The target was a DUF4038 domain-containing protein: MGLDMYAYAAANEKQYEEYWNNGEYDPDTKDYVNTAVRKPKELAYWRKHPNLHGWFRQEWESQGNTGDFNGDQLEITWDMLDRLEQVVVNGELPGTSGFFFGDGADDYYRKQDLEFVKQARAELFLGLRVFYNSSW

The starting binder was a nanobody, numbered sequentially along its chain: QVQLVESGGGLVQAGGTLKLSCAASGSIDLIDGMAWYRQAPGKQRELVASIIDDGRIVYADSVKGRFTISKDNAENTLYLRMNSLKPEDTAVYYCKALIERRSSLYLYWGQGTQVTVSS

The two are predicted to dock like this:
């Protein structure tokens, strides 16, 4: 049961996949190296933050998407960050009323979520694009 | 209340140099980033250069090597030194800032300053 959640900044929507899928195997080091595509800048990582994942899923679905939202990239816009910030500050992430995870998320995850919002805004302001993805 | 005021625009011959300034004033806790945009007649407003608080800078490809962005944190003033100016650089130049006020982040724009590069 491993929900891995990550956000990154990149120049375009294809950079993440191009970096990881188009690397060349180096038989001398037995490792993959990609010299043609820059690695996206990592902004945040969450392990098992299902309330935030649920919020991102709702945004993804609101754009007409369907599916499991597993390995599916979501672009994060300024407008989304404004709404996310309010939801996080007000304790309104989906499922935040649940005792099982809601209590544990309110203090620690709230600070981490707001730090993500701050860093994402800086990247958008600088002229980069921000994306969310997950695997579970 | 936050205000951004640009200055330093004007008429210059191709190959010339100008230095733009953007002074930020008002109720400012922290300036997280500042940027220069420009808009030529009939075109969309485009990013020229940006700088954020961690020191990273981005330039549009069309100005790399010719323009230099810098910031004076003590004076809350953004600069754009523009060298080797071309007629294509003719535009109204706008300052944009990402500013923290009472734990919230806001975007502000200046009124713009005209830069005209004659051939």
């Amino acid at each position: 049961m491993g929900l891995d959640m990550y956000a990154y900044a990149a120049a375009n929507e294809k950079q993440y996949e191009e970096y990881w899928n188009n690397g060349e195997y180096d038989p001398d080091t037995k490792d993959y190296v990609n010299t043609a595509v820059r690695k996206p800048k990592e902004l945040a990582y969450w392990r098992k933050h299902p309330n935030l994942h649920g919020w991102f899923r709702q945004e993804w679905e609101s754009q007409g998407n369907t599916g499991d939202f597993n390995g599916d990239q979501l672009e994060i816009t300024w407008d989304m960050l404004d709404r996310l910030e309010q939801v996080v500050v007000n304790g309104e992430l989906p499922g935040t009323s649940g005792f099982f995870f809601g209590d544990g998320a309110d203090d620690y995850y709230r600070k981490q979520d707001l730090e993500f919002v701050k860093q994402a805004r800086a990247e958008l302001f600088l002229g980069l694009r921000v994306f969310y993805n997950s695997s579970w | 209340q936050v205000q951004l005021v640009e200055s330093g625009g004007g008429l210059v011959q191709a190959g010339g140099t100008l230095k733009l300034s953007c002074a930020a004033s008002g109720s400012i806790d922290l300036i997280d980033g500042m940027a220069w945009y420009r808009q030529a007649p009939g075109k969309q407003r485009e990013l020229v250069a940006s700088i954020i608080d961690d020191g990273r800078i981005v330039y549009a490809d069309s100005v790399k090597g010719r323009f230099t962005i810098s910031k004076d944190n003590a004076e809350n003033t953004l600069y754009l030194r523009m060298n080797s100016l071309k007629p294509e650089d003719t535009a109204v130049y706008y300052c944009k800032a990402l500013i923290e006020r009472r734990s919230s982040l806001y975007l502000y724009w200046g009124q713009g300053t005209q830069v005209t590069v004659s051939s």

Every structure and outcome described here was predicted by computation, and none was confirmed by experiment.

The first design made the change Ile52Phe in the binder's CDR2, where isoleucine rested against target Leu126. The mutation severely compromised predicted affinity, and the starting nanobody remained the incumbent. The variant could not be placed reliably on the target, so crowding by the larger ring was only a possible explanation.

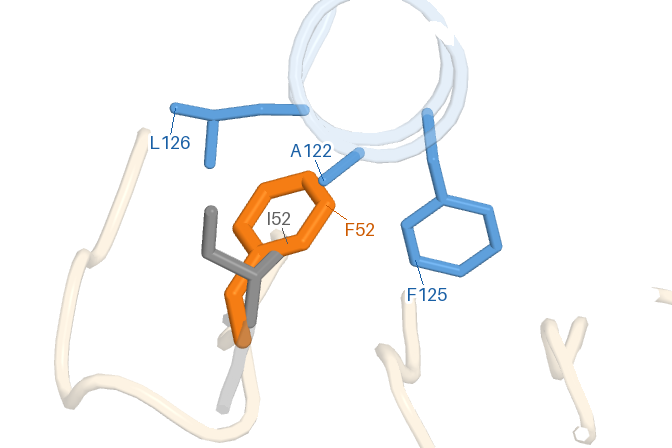
Ile52Phe is overlaid on the earlier pose, with the old side chain gray, the new one orange, and target Ala122, Phe125 and Leu126 blue. The close-ups each come from a single predicted structure, whose polar contacts are dashed; some don't hold up in repeat predictions, and the text doesn't count them.

Leu30Tyr+Asp32Leu+Ser103Leu altered CDR1 and CDR3. Asp32 had grazed target Lys118, while the other two residues had no steady partner. Against the incumbent, this variant won on predicted affinity, and all three changes were carried forward. Leu32 now lay against Lys118, Leu103 brushed target Glu85, and Tyr30 made no lasting contact. Leucine may have suited the hydrocarbon stem of the lysine, although no change was tested separately.

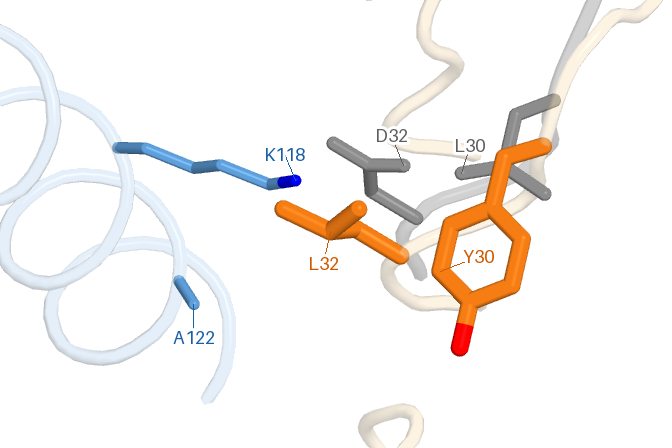
Asp32Leu and Leu30Tyr are shown with target Lys118 and Ala122.

Leu32Tyr+Ser50Arg+Ile57Leu replaced the leucine on target Lys118 and two CDR2 residues. Ser50 had touched target Leu126 and hydrogen-bonded to its backbone, whereas Ile57 only skimmed it. The computed verdict was strongly detrimental. No dependable binding arrangement emerged, so the contacts could not identify the cause.

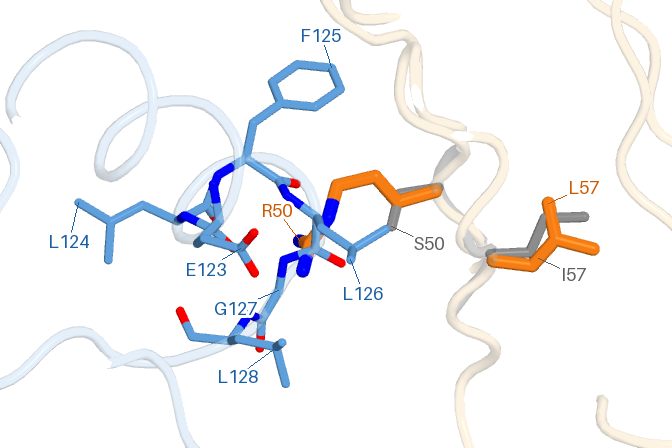
Ser50Arg and Ile57Leu are overlaid on the earlier pose beside target Glu123 through Leu128.

Val58Leu lengthened a CDR2 side chain that leaned on target Leu126. In modelled binding, the advantage went to the variant, which became the incumbent. Leu58 kept that contact and also reached Gly127 and Leu128 in the adjoining target loop, suggesting that the extra carbon helped cover more nonpolar surface.

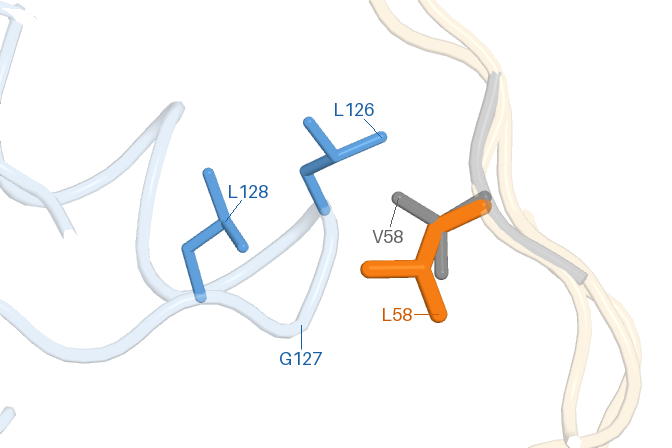
Val58Leu is shown with target Leu126, Gly127 and Leu128.

Leu105Gln put an amide in CDR3 where leucine had lain against target Lys118 and Arg121. With it in place, the binder was predicted to bind better, and the change was kept. Gln105 preserved both contacts and added a hydrogen bond to Arg121. Elsewhere, binder Leu98 reached target Ala122, and binder Ser104 hydrogen-bonded to target Glu85. Glutamine probably suited this basic patch because it could rest along the side chains while also accepting a hydrogen bond.

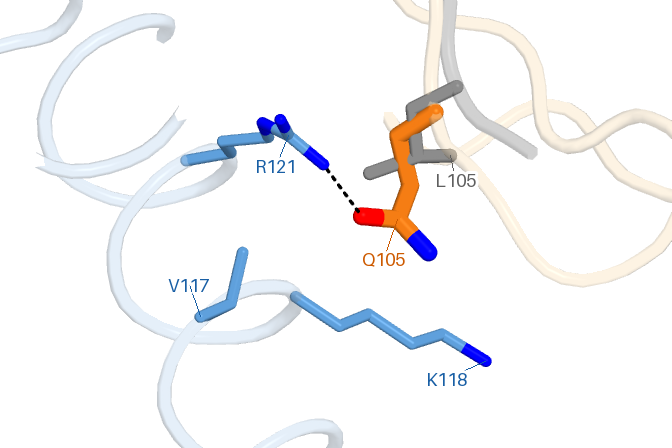
Leu105Gln is shown with target Val117, Lys118 and Arg121.

Leu107Asn exchanged a CDR3 leucine that touched target Trp78 and Phe125 for a smaller, polar residue. The mutation spared predicted affinity but was not adopted. Asn107 retained only Trp78, and binder Leu98 slipped off target Ala122, so neither lost contact appeared essential.

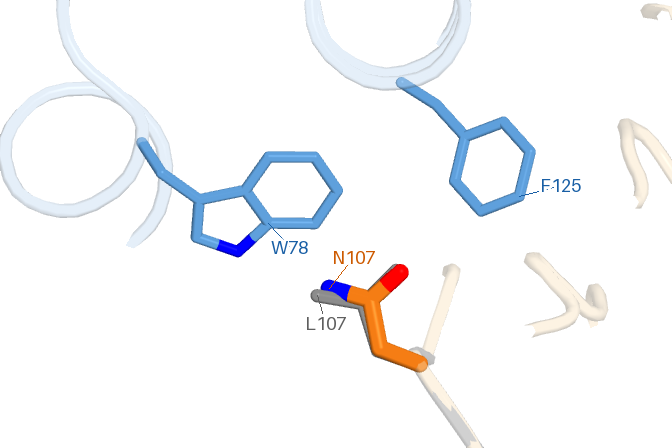
Leu107Asn is shown with target Trp78 and Phe125.

Leu98Ile moved the branch point of a CDR3 side chain nestled among target Trp78, Arg121, Ala122 and Phe125. Against the incumbent, the variant tied on predicted affinity, and leucine stayed. Isoleucine held all these partners except Ala122, which presumably made it an adequate substitute.

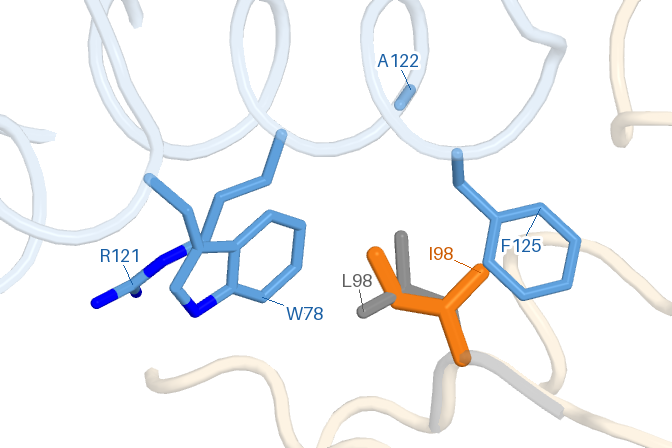
Leu98Ile is shown with target Trp78, Arg121, Ala122 and Phe125.

Ser50Arg+Glu100Ala+Leu107Ile changed the serine bonded to target Leu126, a CDR3 glutamate salt-bridged to target Lys118, and the leucine on target Trp78 and Phe125. The prediction judged the combination highly detrimental. Arg50 hydrogen-bonded to the backbones of Phe125 and Leu126, and Ile107 kept both aromatic partners, but Ala100 lost hold of Lys118. Binder Leu58 also left target Leu126 and Gly127, and binder Arg56 no longer rested on target Lys41. New polar contacts formed elsewhere, yet apparently could not offset the lost salt bridge or the disturbed CDR2 packing.

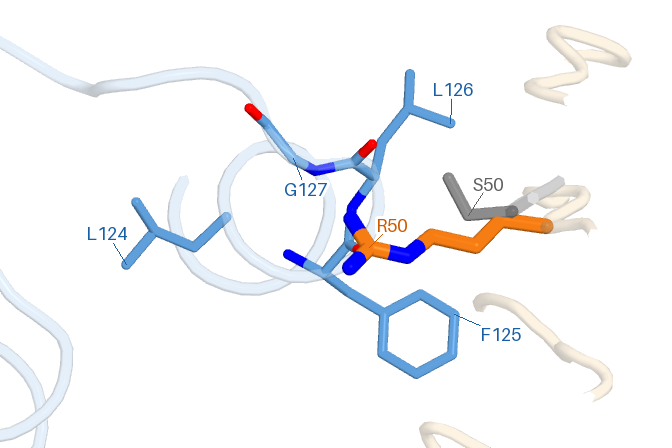
Ser50Arg is shown with target Leu124, Phe125, Leu126 and Gly127.

Leu103Arg placed a positive charge at a CDR3 position that only brushed target Glu85. The comparison of modelled binding ended in a tie, leaving the incumbent in place. Arginine likewise grazed Glu85 without forming a salt bridge, suggesting that the position was too peripheral to exploit the opposite charge.

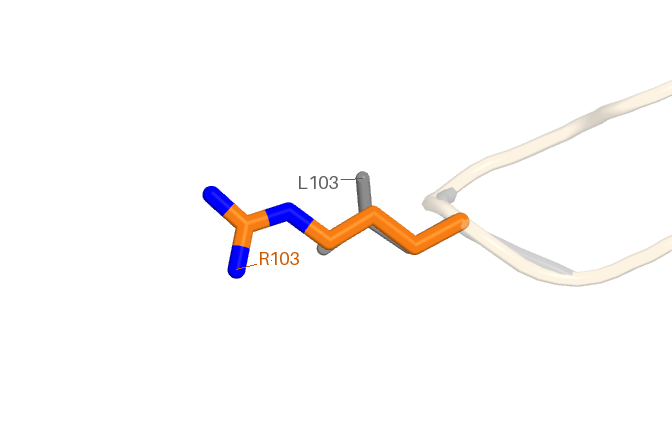
Leu103Arg is shown with no target residue near enough to be drawn.

Leu32Gly+Ser50Asp+Ala97Trp altered the residues on target Lys118 and Leu126, along with a CDR3 alanine at the edge of target Phe125. With these changes, the binder was expected to bind far worse. Gly32 had no steady contact, Asp50 paired with target Arg38 instead of Leu126, and binder Arg56 and Leu58 again lost packing contacts. A charge beside the nonpolar Leu126 may have shifted the binder, though the other changes could have contributed.

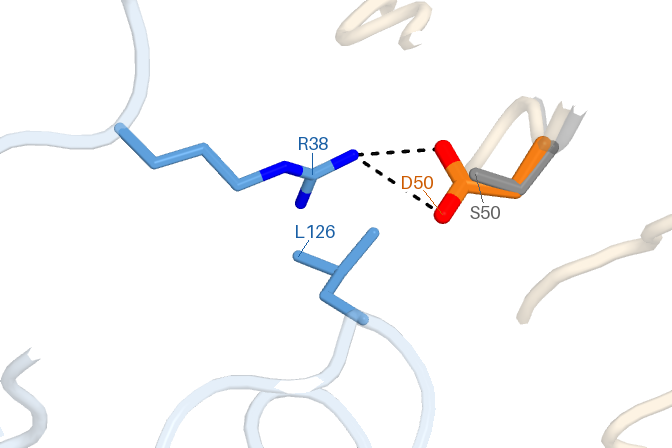
Ser50Asp is shown with target Arg38 and Leu126, with the old binder overlaid on the new pose.

Gly33Leu added a side chain in CDR1 where glycine had scarcely met target Phe125. The mutation sharply reduced predicted affinity and left no trustworthy model of the complex. The position may have required glycine's small size or its backbone freedom.

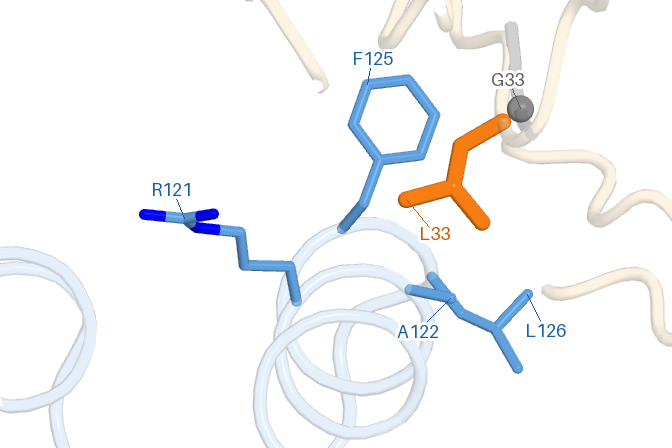
Gly33Leu is overlaid on the earlier pose beside target Arg121, Ala122, Phe125 and Leu126.

Gln105Asp substituted a shorter, acidic residue for the glutamine that touched target Lys118 and hydrogen-bonded to target Arg121. Against the incumbent, the variant lost on predicted affinity. Asp105 formed a salt bridge with Arg121 but gave up Lys118, and binder Leu98 parted from target Ala122. Reach across both basic residues seemed to matter more than complementary charge.

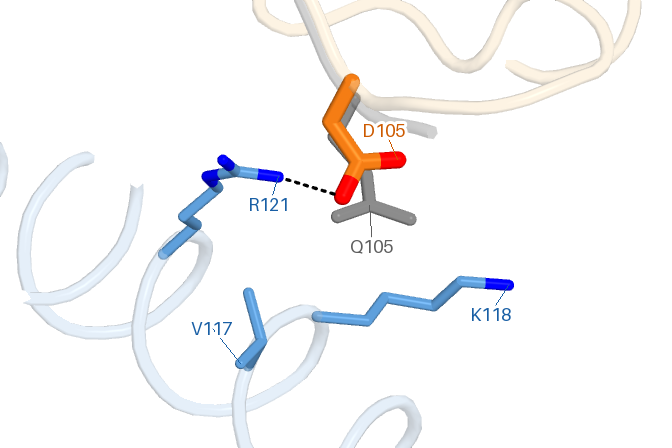
Gln105Asp is shown with target Val117, Lys118 and Arg121.

Leu103Ile+Ser104Gln+Leu107Phe fell wholly within CDR3. Leu103 had skimmed target Glu85, Ser104 had hydrogen-bonded to it, and Leu107 had met target Trp78 and Phe125. The computed verdict was detrimental. Ile103 and Phe107 kept their predecessors' partners, but Gln104 only grazed target Glu85 and Gln86, and binder Leu98 left target Ala122. The missing hydrogen bond was a plausible cause, though not an isolated one.

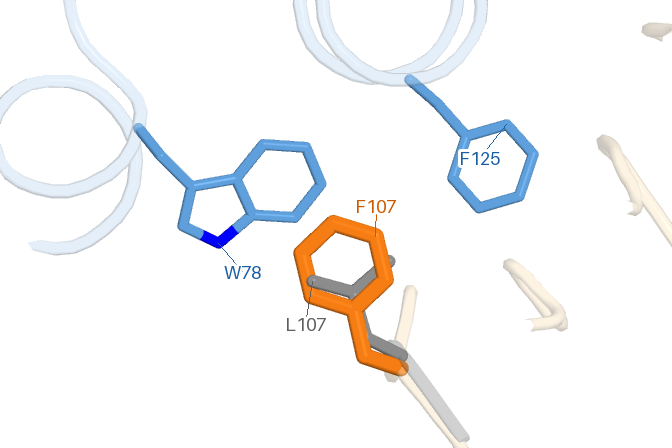
Leu107Phe is shown with target Trp78 and Phe125.

Ser50Val made a small nonpolar residue of the serine hydrogen-bonded to the backbone of target Leu126. Neither variant nor incumbent had the advantage in predicted binding, and serine stayed. Val50 lost the bond but lay against both Leu126 and target Phe125. Binder Ile52 also reached Phe125 and binder Asp54 paired with target Lys41, while binder Leu58 lost target Gly127. The new contacts may have balanced the losses.

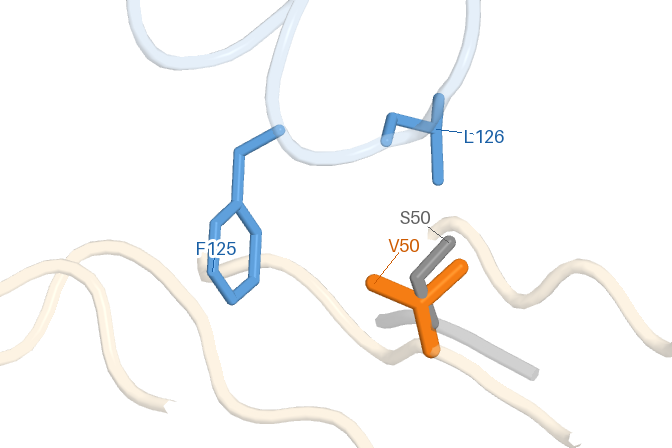
Ser50Val is shown with target Phe125 and Leu126.

Ala97Phe enlarged the alanine that lightly touched target Phe125. With it in place, the binder was expected to bind about the same, and the change was not kept. Phe97 still only grazed Phe125, and binder Leu98 lost target Ala122. The added ring probably lay mostly outside the interface.

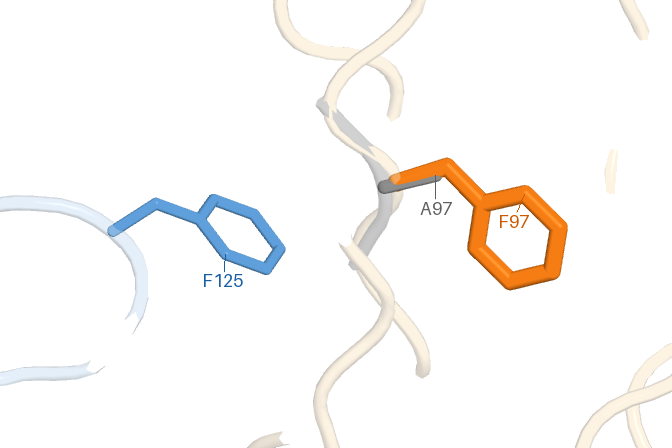
Ala97Phe is shown with target Phe125.

Leu98Glu introduced an acid where leucine met target Trp78, Arg121, Ala122 and Phe125. The mutation left predicted affinity essentially unchanged, and the incumbent stood. Glu98 kept all but Ala122, although binder Leu32 came away from target Lys118. Glutamate's methylene groups perhaps supplied enough of the surface that leucine and isoleucine had offered.

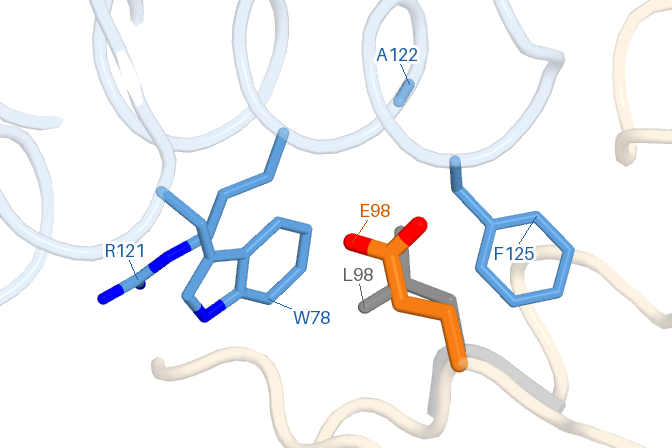
Leu98Glu is shown with target Trp78, Arg121, Ala122 and Phe125.

Asp54Glu+Leu98Ile+Gln105Tyr changed a CDR2 aspartate near the like-charged target Glu123, the same leucine, and the glutamine spanning target Lys118 and Arg121. Against the incumbent, the variant lost heavily on predicted affinity. Glu54 gained a salt bridge to target Lys41 but remained near Glu123, and neither Ile98 nor Tyr105 held Arg121. Binder Glu100 lost its salt bridge and binder Ser104 its hydrogen bond. Since Leu98Ile alone had been tolerated, the bulky tyrosine may have displaced CDR3, though Glu54 or the combination could also have been responsible.

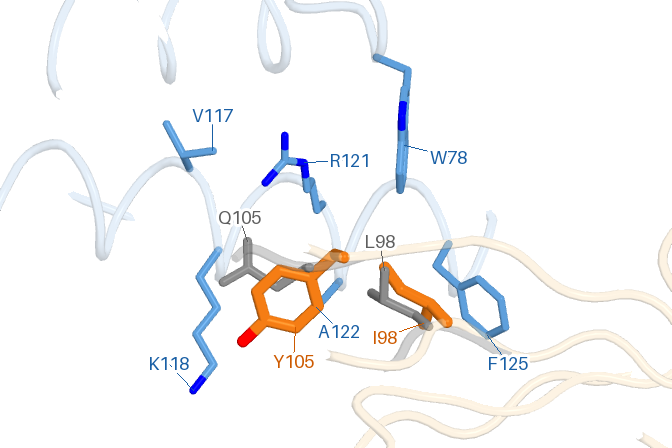
Leu98Ile and Gln105Tyr are shown with target Trp78, Lys118, Arg121 and Phe125, among others.

The best design overall carried Leu30Tyr+Asp32Leu+Val58Leu+Ser103Leu+Leu105Gln and was predicted to bind far better than the starting nanobody: QVQLVESGGGLVQAGGTLKLSCAASGSIDYILGMAWYRQAPGKQRELVASIIDDGRILYADSVKGRFTISKDNAENTLYLRMNSLKPEDTAVYYCKALIERRLSQYLYWGQGTQVTVSS

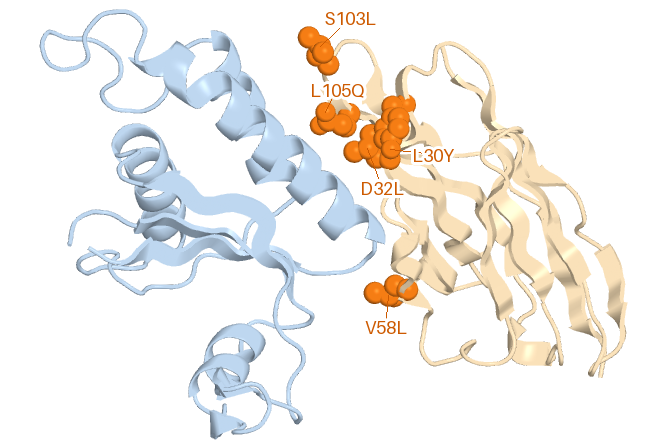
The final complex is shown with the target pale blue, the binder pale orange, and the side chains that differ from the start as orange spheres.

The predictions favored a binder that covered target Trp78, Phe125 and Leu126 with moderately sized side chains and met the neighboring charges with polar ones. Around Leu126, they preferred binder Ile52, Leu58 and a small uncharged residue at position 50, with binder Arg56 paired to target Glu123. Binder Ala35, Lys96, Leu98 and Leu107 covered the aromatic patch, and the two leucines each tolerated a polar replacement. At target Lys118 and Arg121, binder position 105 did better with glutamine than with leucine or aspartate. The favored design also set binder Leu32 and Glu100 against Lys118 and binder Ser104 against target Glu85, although their separate contributions were untested.

Single changes at binder positions 97 and 103 made little predicted difference. The predictions disfavored added bulk at positions 33 and 52 and, on the evidence of combined changes only, a charged residue at 50, tyrosine at 105, and loss of the polar contacts made by 100 and 104.